# Designing a nanobody against NTHI1129

The surface this nanobody covers on NTHI1129, a UPF0270 protein from Haemophilus influenzae, brings together the target's N-terminal segment, a helical stretch, and short strands joined by a loop. The binder's CDR2 lies near that N terminus, while CDR3 meets the helical and strand residues. All structures and binding effects described here, however plausible, are computed and not measured.

Target sequence: MIIPWQELEAETLDNIVESVILREGTDYGIEELSLNQKKQLLLTQIRNGIALIVWSELHESIDIKNKTEFLKQECKEQECQMN

Starting nanobody: EVQLLESGGGEVQPGGSLRLSCAASGFTFSSSIMSWYRQAPGKQREWVSTIFRSGETRYAESVKGRFTISRDNAKNTLYLQMSSLRAEDTAVYYCAKHRLSRDSGRFYLKAYWGQGTLVTVKP

Predicted complex (target, then binder):
């Protein structure tokens, strides 16, 4: 299930983004970035709809997924139409 | 402390309608993400629907188009309007209030559960 980023408090969203960056060590193609700079890049991707906040009803976990990756999972489950 | 009291369950014929209510207290209802879940006999509890603070909604595919979640913030009450009911909708329905939780560097949207209300759709 997609959670609209607007439904989360700014502090909550910031903490989720930080936890994902620290856990995954994601590289967005920009080297030598601080934690805060990496957070702002991911936040921008979330606000633009490039990255999605996803809640797993089964695991109750919150993750951030690339929109393309998320749509692949939905297609596998429901045989989605092509763009 | 969080209290959730479901009501409105009962017996209904296939194709019928039923409205469930959940009276909430012990938290700021208007700022909470609320859901309905159900558990059929011999099955795992499954997610049914979620309503966000803005009023935006989500539905399980099995109930989409038949069930409508809503909230009345003035009465601190969550609703589930069920229509076109089927035998497979027979279950105990639970009201849930979500809270953010953190464990081992992951975030979870956990639920506080009510006691449930039984809905029986006669075959």
């Amino acid at each position: 299930m997609i959670i609209p980023w607007q439904e989360l408090e700014a502090e909550t969203l910031d903490n989720i983004v930080e936890s994902v960056i620290l856990r995954e060590g994601t590289d967005y193609g920009i080297e030598e970035l601080s934690l805060n700079q990496k957070k702002q890049l991911l936040l921008t991707q979330i606000r633009n709809g490039i990255a999605l906040i996803v809640w797993s009803e089964l695991h109750e976990s919150i993750d951030i997924k690339n929109k393309t990756e998320f749509l692949k999972q939905e297609c596998k489950e429901q045989e989605c139409q092509m763009n | 402390e969080v209290q959730l009291l479901e009501s409105g369950g009962g017996e209904v014929q296939p194709g019928g309608s039923l409205r469930l209510s959940c009276a909430a207290s012990g938290f700021t209802f208007s700022s909470s993400i609320m859901s309905w879940y159900r558990q059929a006999p011999g099955k795992q509890r499954e997610w049914v629907s979620t309503i966000f603070r803005s009023g935006e909604t989500r539905y399980a595919e099995s109930v989409k188009g038949r069930f409508t979640i809503s909230r009345d913030n003035a009465k601190n009450t969550l609703y589930l309007q069920m229509s076109s009911l089927r035998a497979e909708d027979t279950a105990v329905y639970y009201c849930a209030k979500h809270r953010l939780s953190r464990d081992s560097g992951r975030f979870y949207l956990k639920a506080y559960w009510g006691q449930g209300t039984l809905v029986t759709v006669k075959p």

Residues are numbered sequentially along each chain, without an antibody numbering scheme. Every mutation is in the binder, and each mutant is made from and compared with the parent, the best design so far.

1. L109A shortens a CDR3 leucine that rests against target Trp55 and Ile62 and forms a backbone hydrogen bond with target Glu60. Judged against the parent, it confers diminished predicted binding. No reliable pose emerges, so lost hydrophobic packing is only a likely explanation.

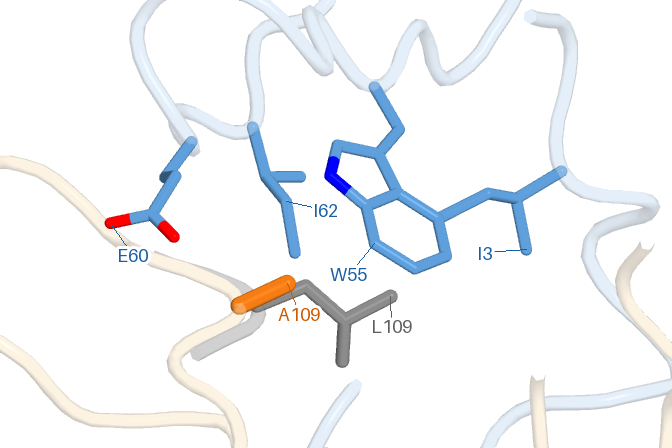
L109A beside Ile3, Trp55, Glu60 and Ile62, with the old side chain gray, the new one orange and target residues blue. The close-ups each come from a single predicted structure, whose polar contacts are dashed; the discussion ignores those that don't recur across predictions.

2. Y108R replaces a CDR3 tyrosine lying against target Glu60 and Ser61. The mutation is predicted to disfavor binding. Arginine might seem a natural partner for glutamate, but the complex cannot be placed with confidence, and the ring's packing may matter more than charge.

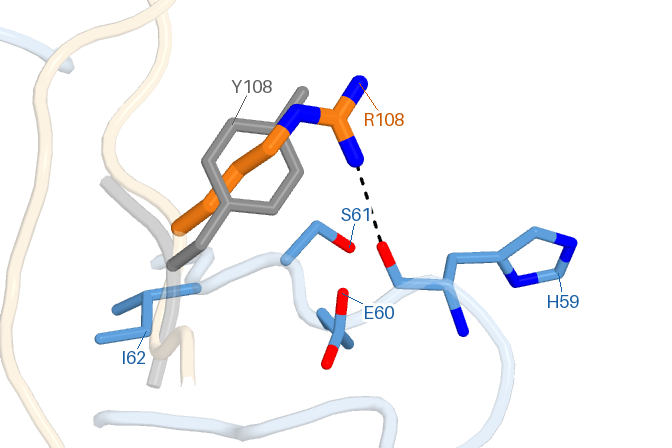
Y108R with target His59, Glu60, Ser61 and Ile62.

3. L109F puts an aromatic ring where leucine meets target Trp55 and Ile62. Predicted binding stays put, and leucine is retained. Phenylalanine keeps those contacts and reaches target Ile3 and Leu8, suggesting that this hydrophobic patch has spare room but is already adequately filled.

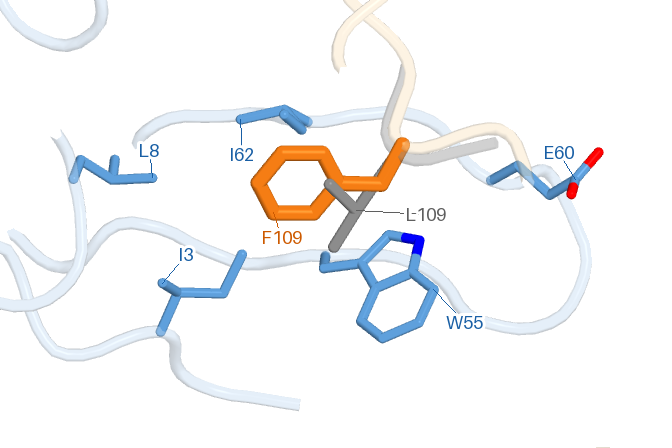
L109F among target Ile3, Leu8, Trp55, Glu60 and Ile62.

4. K110H changes the CDR3 lysine that forms a salt bridge with target Glu60. The modelled complex seems just as tightly bound, and the parent stands. Histidine hydrogen-bonds to that glutamate and lies against it, so a full positive charge appears unnecessary.

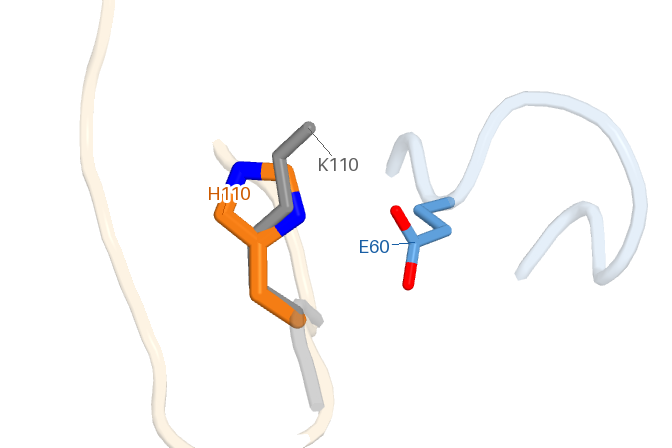
K110H next to target Glu60.

5. F107T removes a CDR3 ring nestled among target Asn15, Ile16, Ser19 and Ile62. Relative to the parent, predicted binding is diminished. There is no trustworthy pose to inspect, but threonine is probably too small to span helix and strand as phenylalanine does.

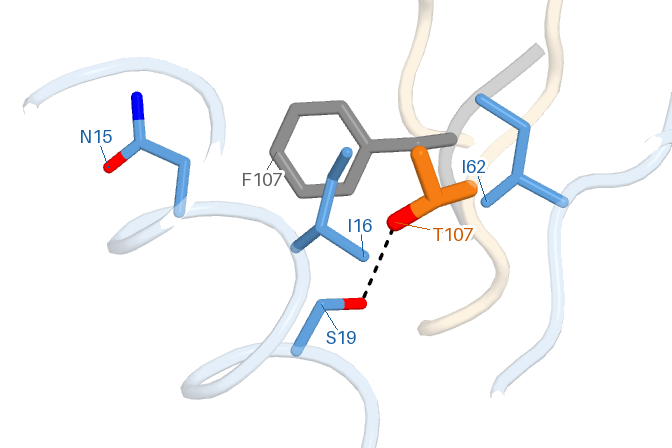
F107T with target Asn15, Ile16, Ser19 and Ile62.

6. L100I moves the branch point of a CDR3 side chain touching target Thr12. The mutation favors binding in the prediction and is carried forward. Isoleucine keeps that contact, while binder Phe52 now meets target Met1 and binder Arg53 hydrogen-bonds to the backbone of target Gln6. The binder may settle a little differently, though the local contacts do not explain the gain.

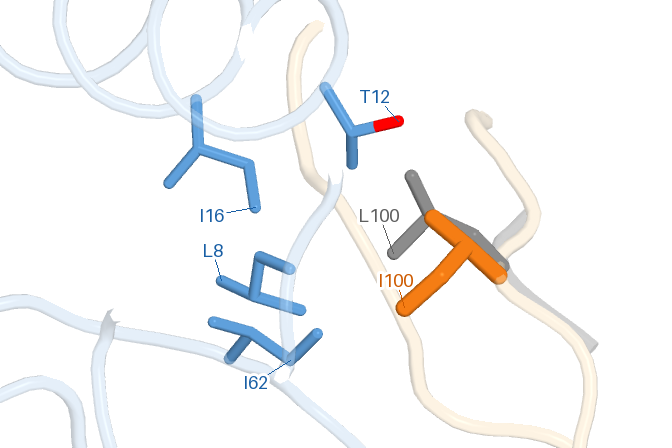
L100I near target Leu8, Thr12, Ile16 and Ile62.

7. F107H puts a smaller, polar ring where phenylalanine contacts target Asn15, Ile16, Ser19 and Ile62. Computed binding holds steady, and the parent is unchanged. Histidine keeps all but Ser19, which gains a hydrogen bond from binder Arg102. Given the threonine result, a flat ring seems to be the useful feature.

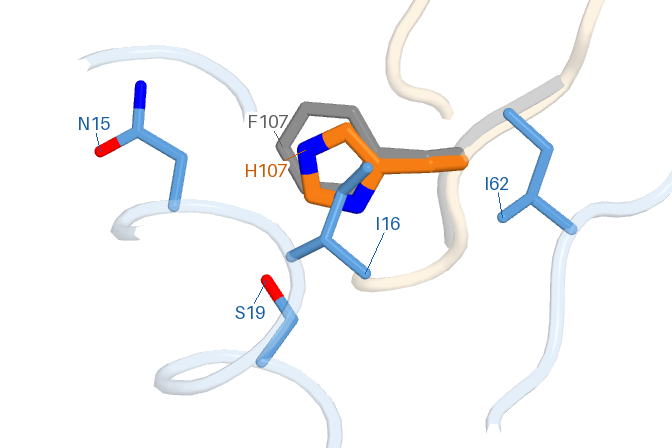
F107H beside target Asn15, Ile16, Ser19 and Ile62.

8. E56V and K110P together replace a CDR2 glutamate that grazes target Pro4 and the lysine paired with target Glu60. The modelled complex seems far more loosely bound, and its pose is uncertain. Proline restricts the backbone and could disturb the neighboring pairing between CDR3 and the target strand, but neither mutation is tested alone.

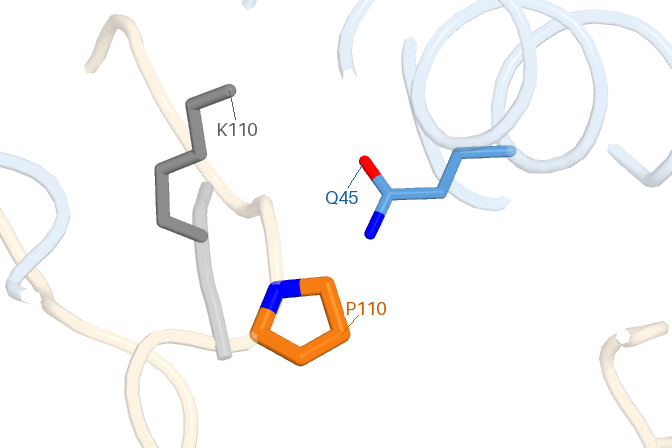
K110P near target Gln45, with the old binder laid onto the new pose.

9. L109A, now in the parent carrying Ile100, again trims the leucine on target Trp55 and Ile62. Against this parent, it confers weaker predicted binding. Alanine still touches both and keeps the backbone bond to target Glu60, but a backbone hydrogen bond to target Trp55 disappears. A lone methyl group probably buries too little of the patch.

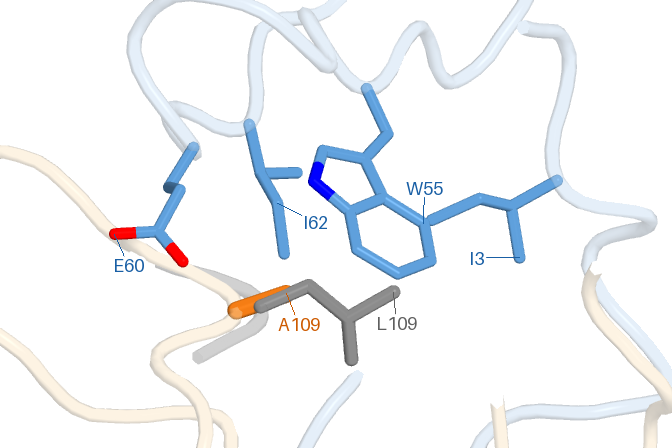
L109A with target Ile3, Trp55, Glu60 and Ile62.

10. K110Y exchanges the lysine that pairs with target Glu60 for an uncharged ring. Its predicted influence on binding is neutral, so lysine stays. Tyrosine simply leans on the glutamate, further evidence that the salt bridge is dispensable.

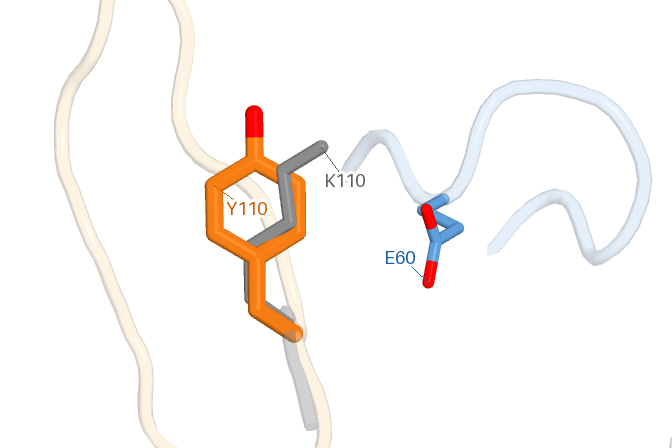
K110Y beside target Glu60.

11. S54T adds a methyl group to a CDR2 serine whose backbone and side chain both hydrogen-bond to target Glu7. Expected binding stays level, and serine remains. Threonine loses both bonds, but binder Ile33 now touches Glu7 and the binder's framework gains contacts with target Glu57, which may compensate.

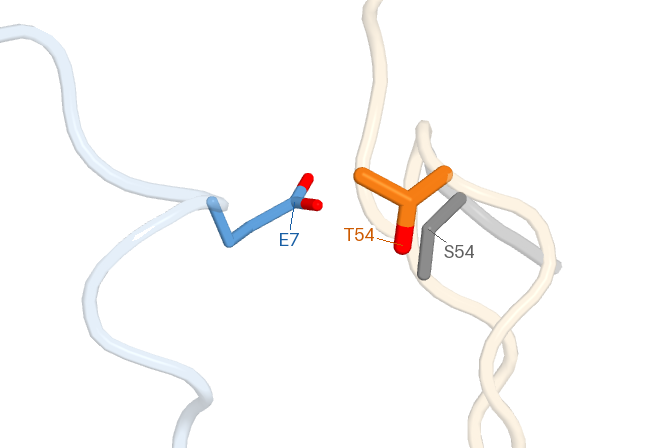
S54T next to target Glu7.

12. T50F enlarges a small CDR2 residue resting on target Met1. The computed complex seems more loosely bound. Phenylalanine also reaches target Trp55, but binder Trp47 and His98 lose touch with that residue, and binder Phe52 leaves Met1. The ring apparently crowds out its neighbors.

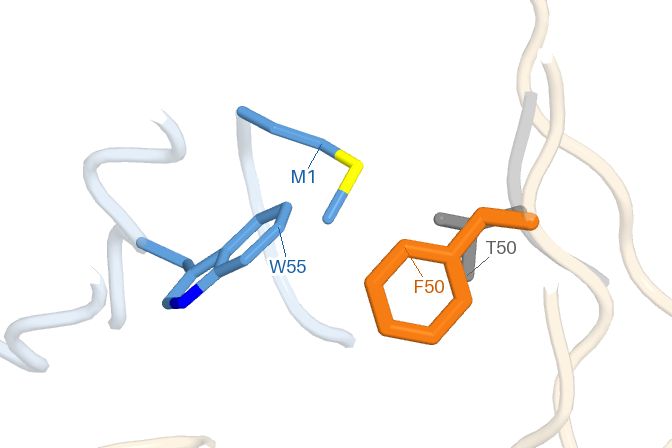
T50F with target Met1 and Trp55.

13. F107Y adds a hydroxyl to the ring lying among target Asn15, Ile16, Ser19 and Ile62. Judged against the parent, it confers improved predicted binding and is kept. The contacts, including a backbone bond with target Ile62, are unchanged and leave the gain unexplained. Tyrosine may suit a site that is partly polar and partly hydrophobic.

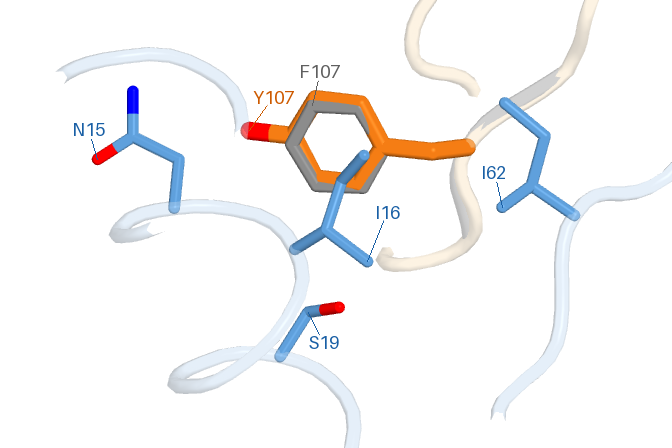
F107Y among target Asn15, Ile16, Ser19 and Ile62.

14. L109V takes one carbon from the side chain covering target Trp55 and Ile62. The mutation slightly disfavors predicted binding. Like alanine, valine keeps both contacts but loses the backbone hydrogen bond to Trp55. Its milder penalty fits a patch that needs at least leucine's bulk.

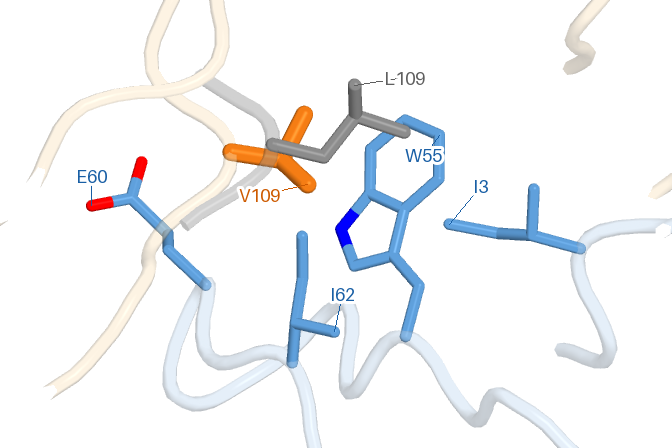
L109V beside target Ile3, Trp55, Glu60 and Ile62.

15. R53K and H98M change a CDR2 arginine hydrogen-bonded to target Gln6 and Glu7, and a CDR3 histidine against target Trp55. Predicted binding goes up, and both mutations enter the parent. Lysine holds Glu7 but releases Gln6, while methionine only brushes Trp55. The backbone of binder Trp47 gains a hydrogen bond to target Glu57, and binder Lys110 loses its salt bridge. These shifts offer no clear cause, and neither mutation can be credited separately.

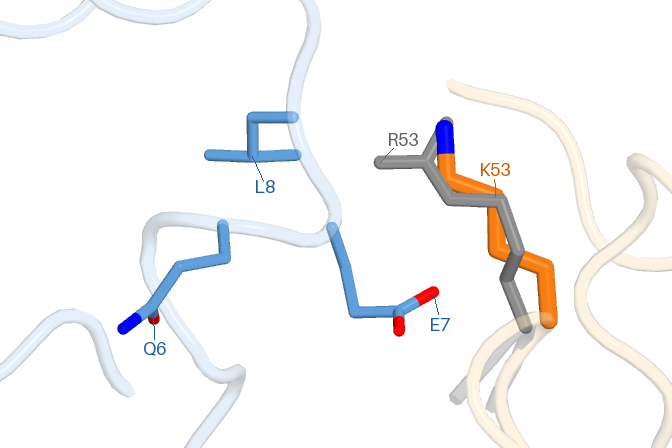
R53K near target Gln6, Glu7 and Leu8.

16. Y108N substitutes a small amide for the ring on target Glu60 and Ser61. The predicted complex seems much more loosely bound. Asparagine hydrogen-bonds to target Trp55 and to the backbone of Glu60 and Ser61, yet binder Trp47 loses target Glu57 and binder Gly105 loses target Arg23. New hydrogen bonds must repay the cost of shedding water, and these probably cannot replace the ring's broad surface.

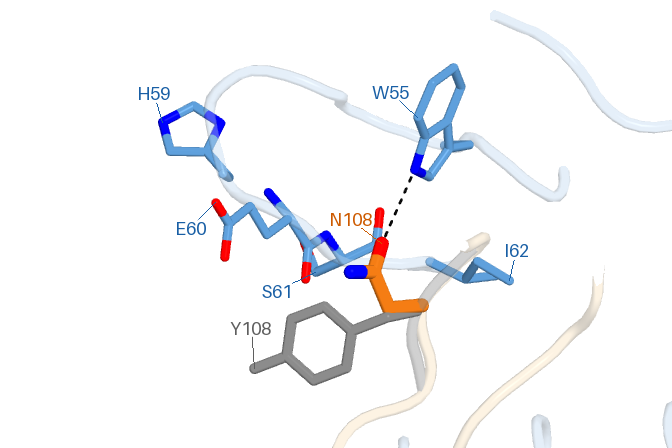
Y108N with target Trp55, His59, Glu60, Ser61 and Ile62.

17. T50W places the largest side chain where threonine touches target Met1. Compared with the parent, computed binding is diminished. Tryptophan contacts target Met1 and Trp55, but binder Trp47 loses both and binder Phe52 loses Met1. As with phenylalanine, added bulk seems to displace existing packing.

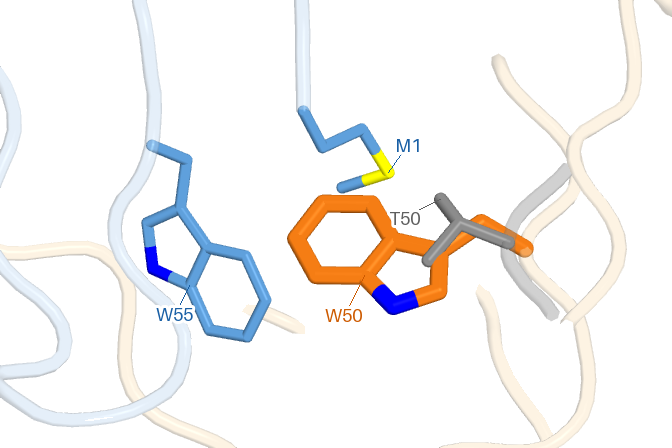
T50W beside target Met1 and Trp55.

18. Y108R returns in the current parent, replacing the tyrosine on target Glu60 and Ser61. It is again predicted to disfavor binding. Arginine hydrogen-bonds to the backbone of target His59 and touches Glu60, but forms no salt bridge and gives up Ser61. Flat packing along this strand looks more valuable than extra polar bonds.

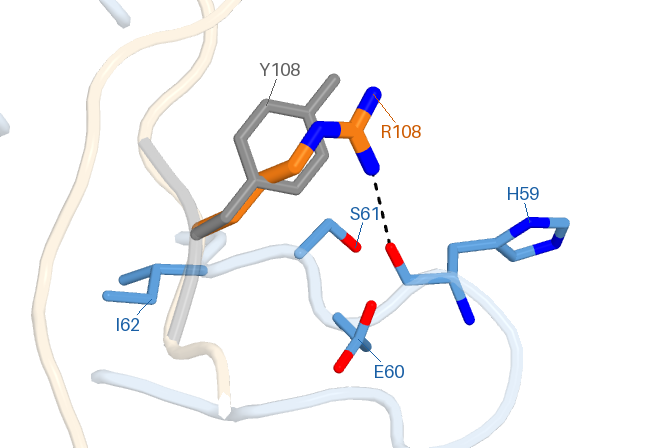
Y108R near target His59, Glu60, Ser61 and Ile62.

19. R106H and Y107M alter a CDR3 arginine lying against the like-charged target Arg23 and the tyrosine spanning the target's helix and strand. Predicted binding goes down. Histidine hydrogen-bonds to Arg23, but binder Gly105 loses its bond there, and methionine does not touch target Ser19. Losing the ring could outweigh any relief of repulsion, although the two effects cannot be separated.

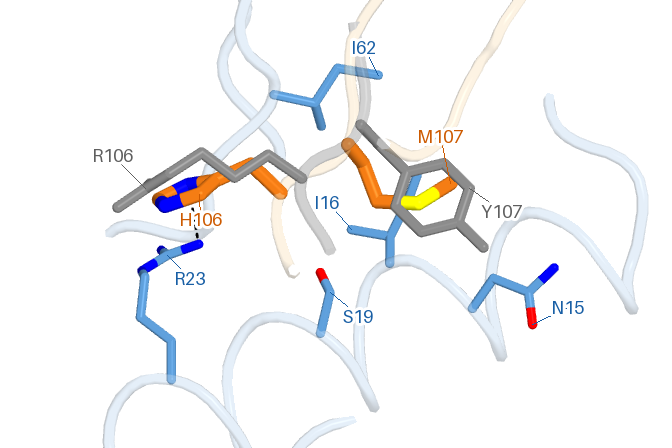
Y107M and R106H with target Asn15, Ile16, Ser19, Arg23 and Ile62.

The best design overall is mutant 15, which carries R53K, H98M, L100I and F107Y. It is predicted to bind far better than the starting nanobody, with moderate confidence in the modelled interface.

Final sequence: EVQLLESGGGEVQPGGSLRLSCAASGFTFSSSIMSWYRQAPGKQREWVSTIFKSGETRYAESVKGRFTISRDNAKNTLYLQMSSLRAEDTAVYYCAKMRISRDSGRYYLKAYWGQGTLVTVKP

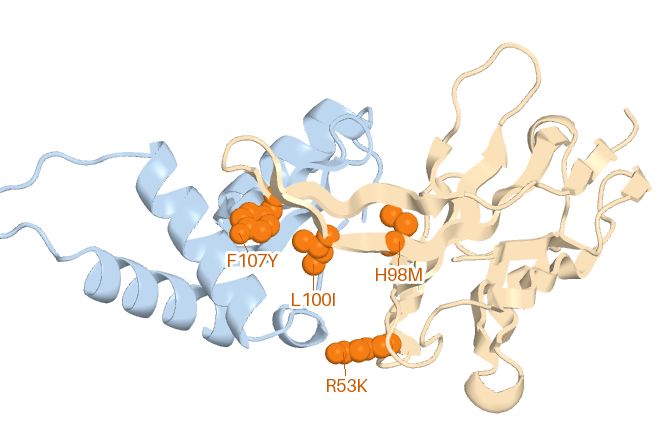
The whole final complex, with the target pale blue, the binder pale orange and side chains that differ from the start as orange spheres.

Against this target, the predictions favor a CDR3 whose backbone pairs with the strand at target Glu60 and Ile62, with binder positions 107 to 109 carrying the core of the interface. Position 107 prefers an aromatic ring, tyrosine being the best tried. Position 108 does better with tyrosine than with arginine or asparagine. Position 109 needs a sizeable hydrophobic side chain, leucine or phenylalanine, over target Trp55 and Ile62. Nearby, isoleucine is preferred to leucine at binder position 100.

Around target Met1, the predictions favor keeping binder Thr50 small, leaving room for binder Trp47 and Phe52. Binder Lys53 and Met98 are supported only as a pair, while position 54 tolerates threonine and position 110 accepts histidine or tyrosine. The changes to avoid are large rings at 50, loss of the rings at 107 and 108, small side chains at 109, and the combination of valine at 56 with proline at 110.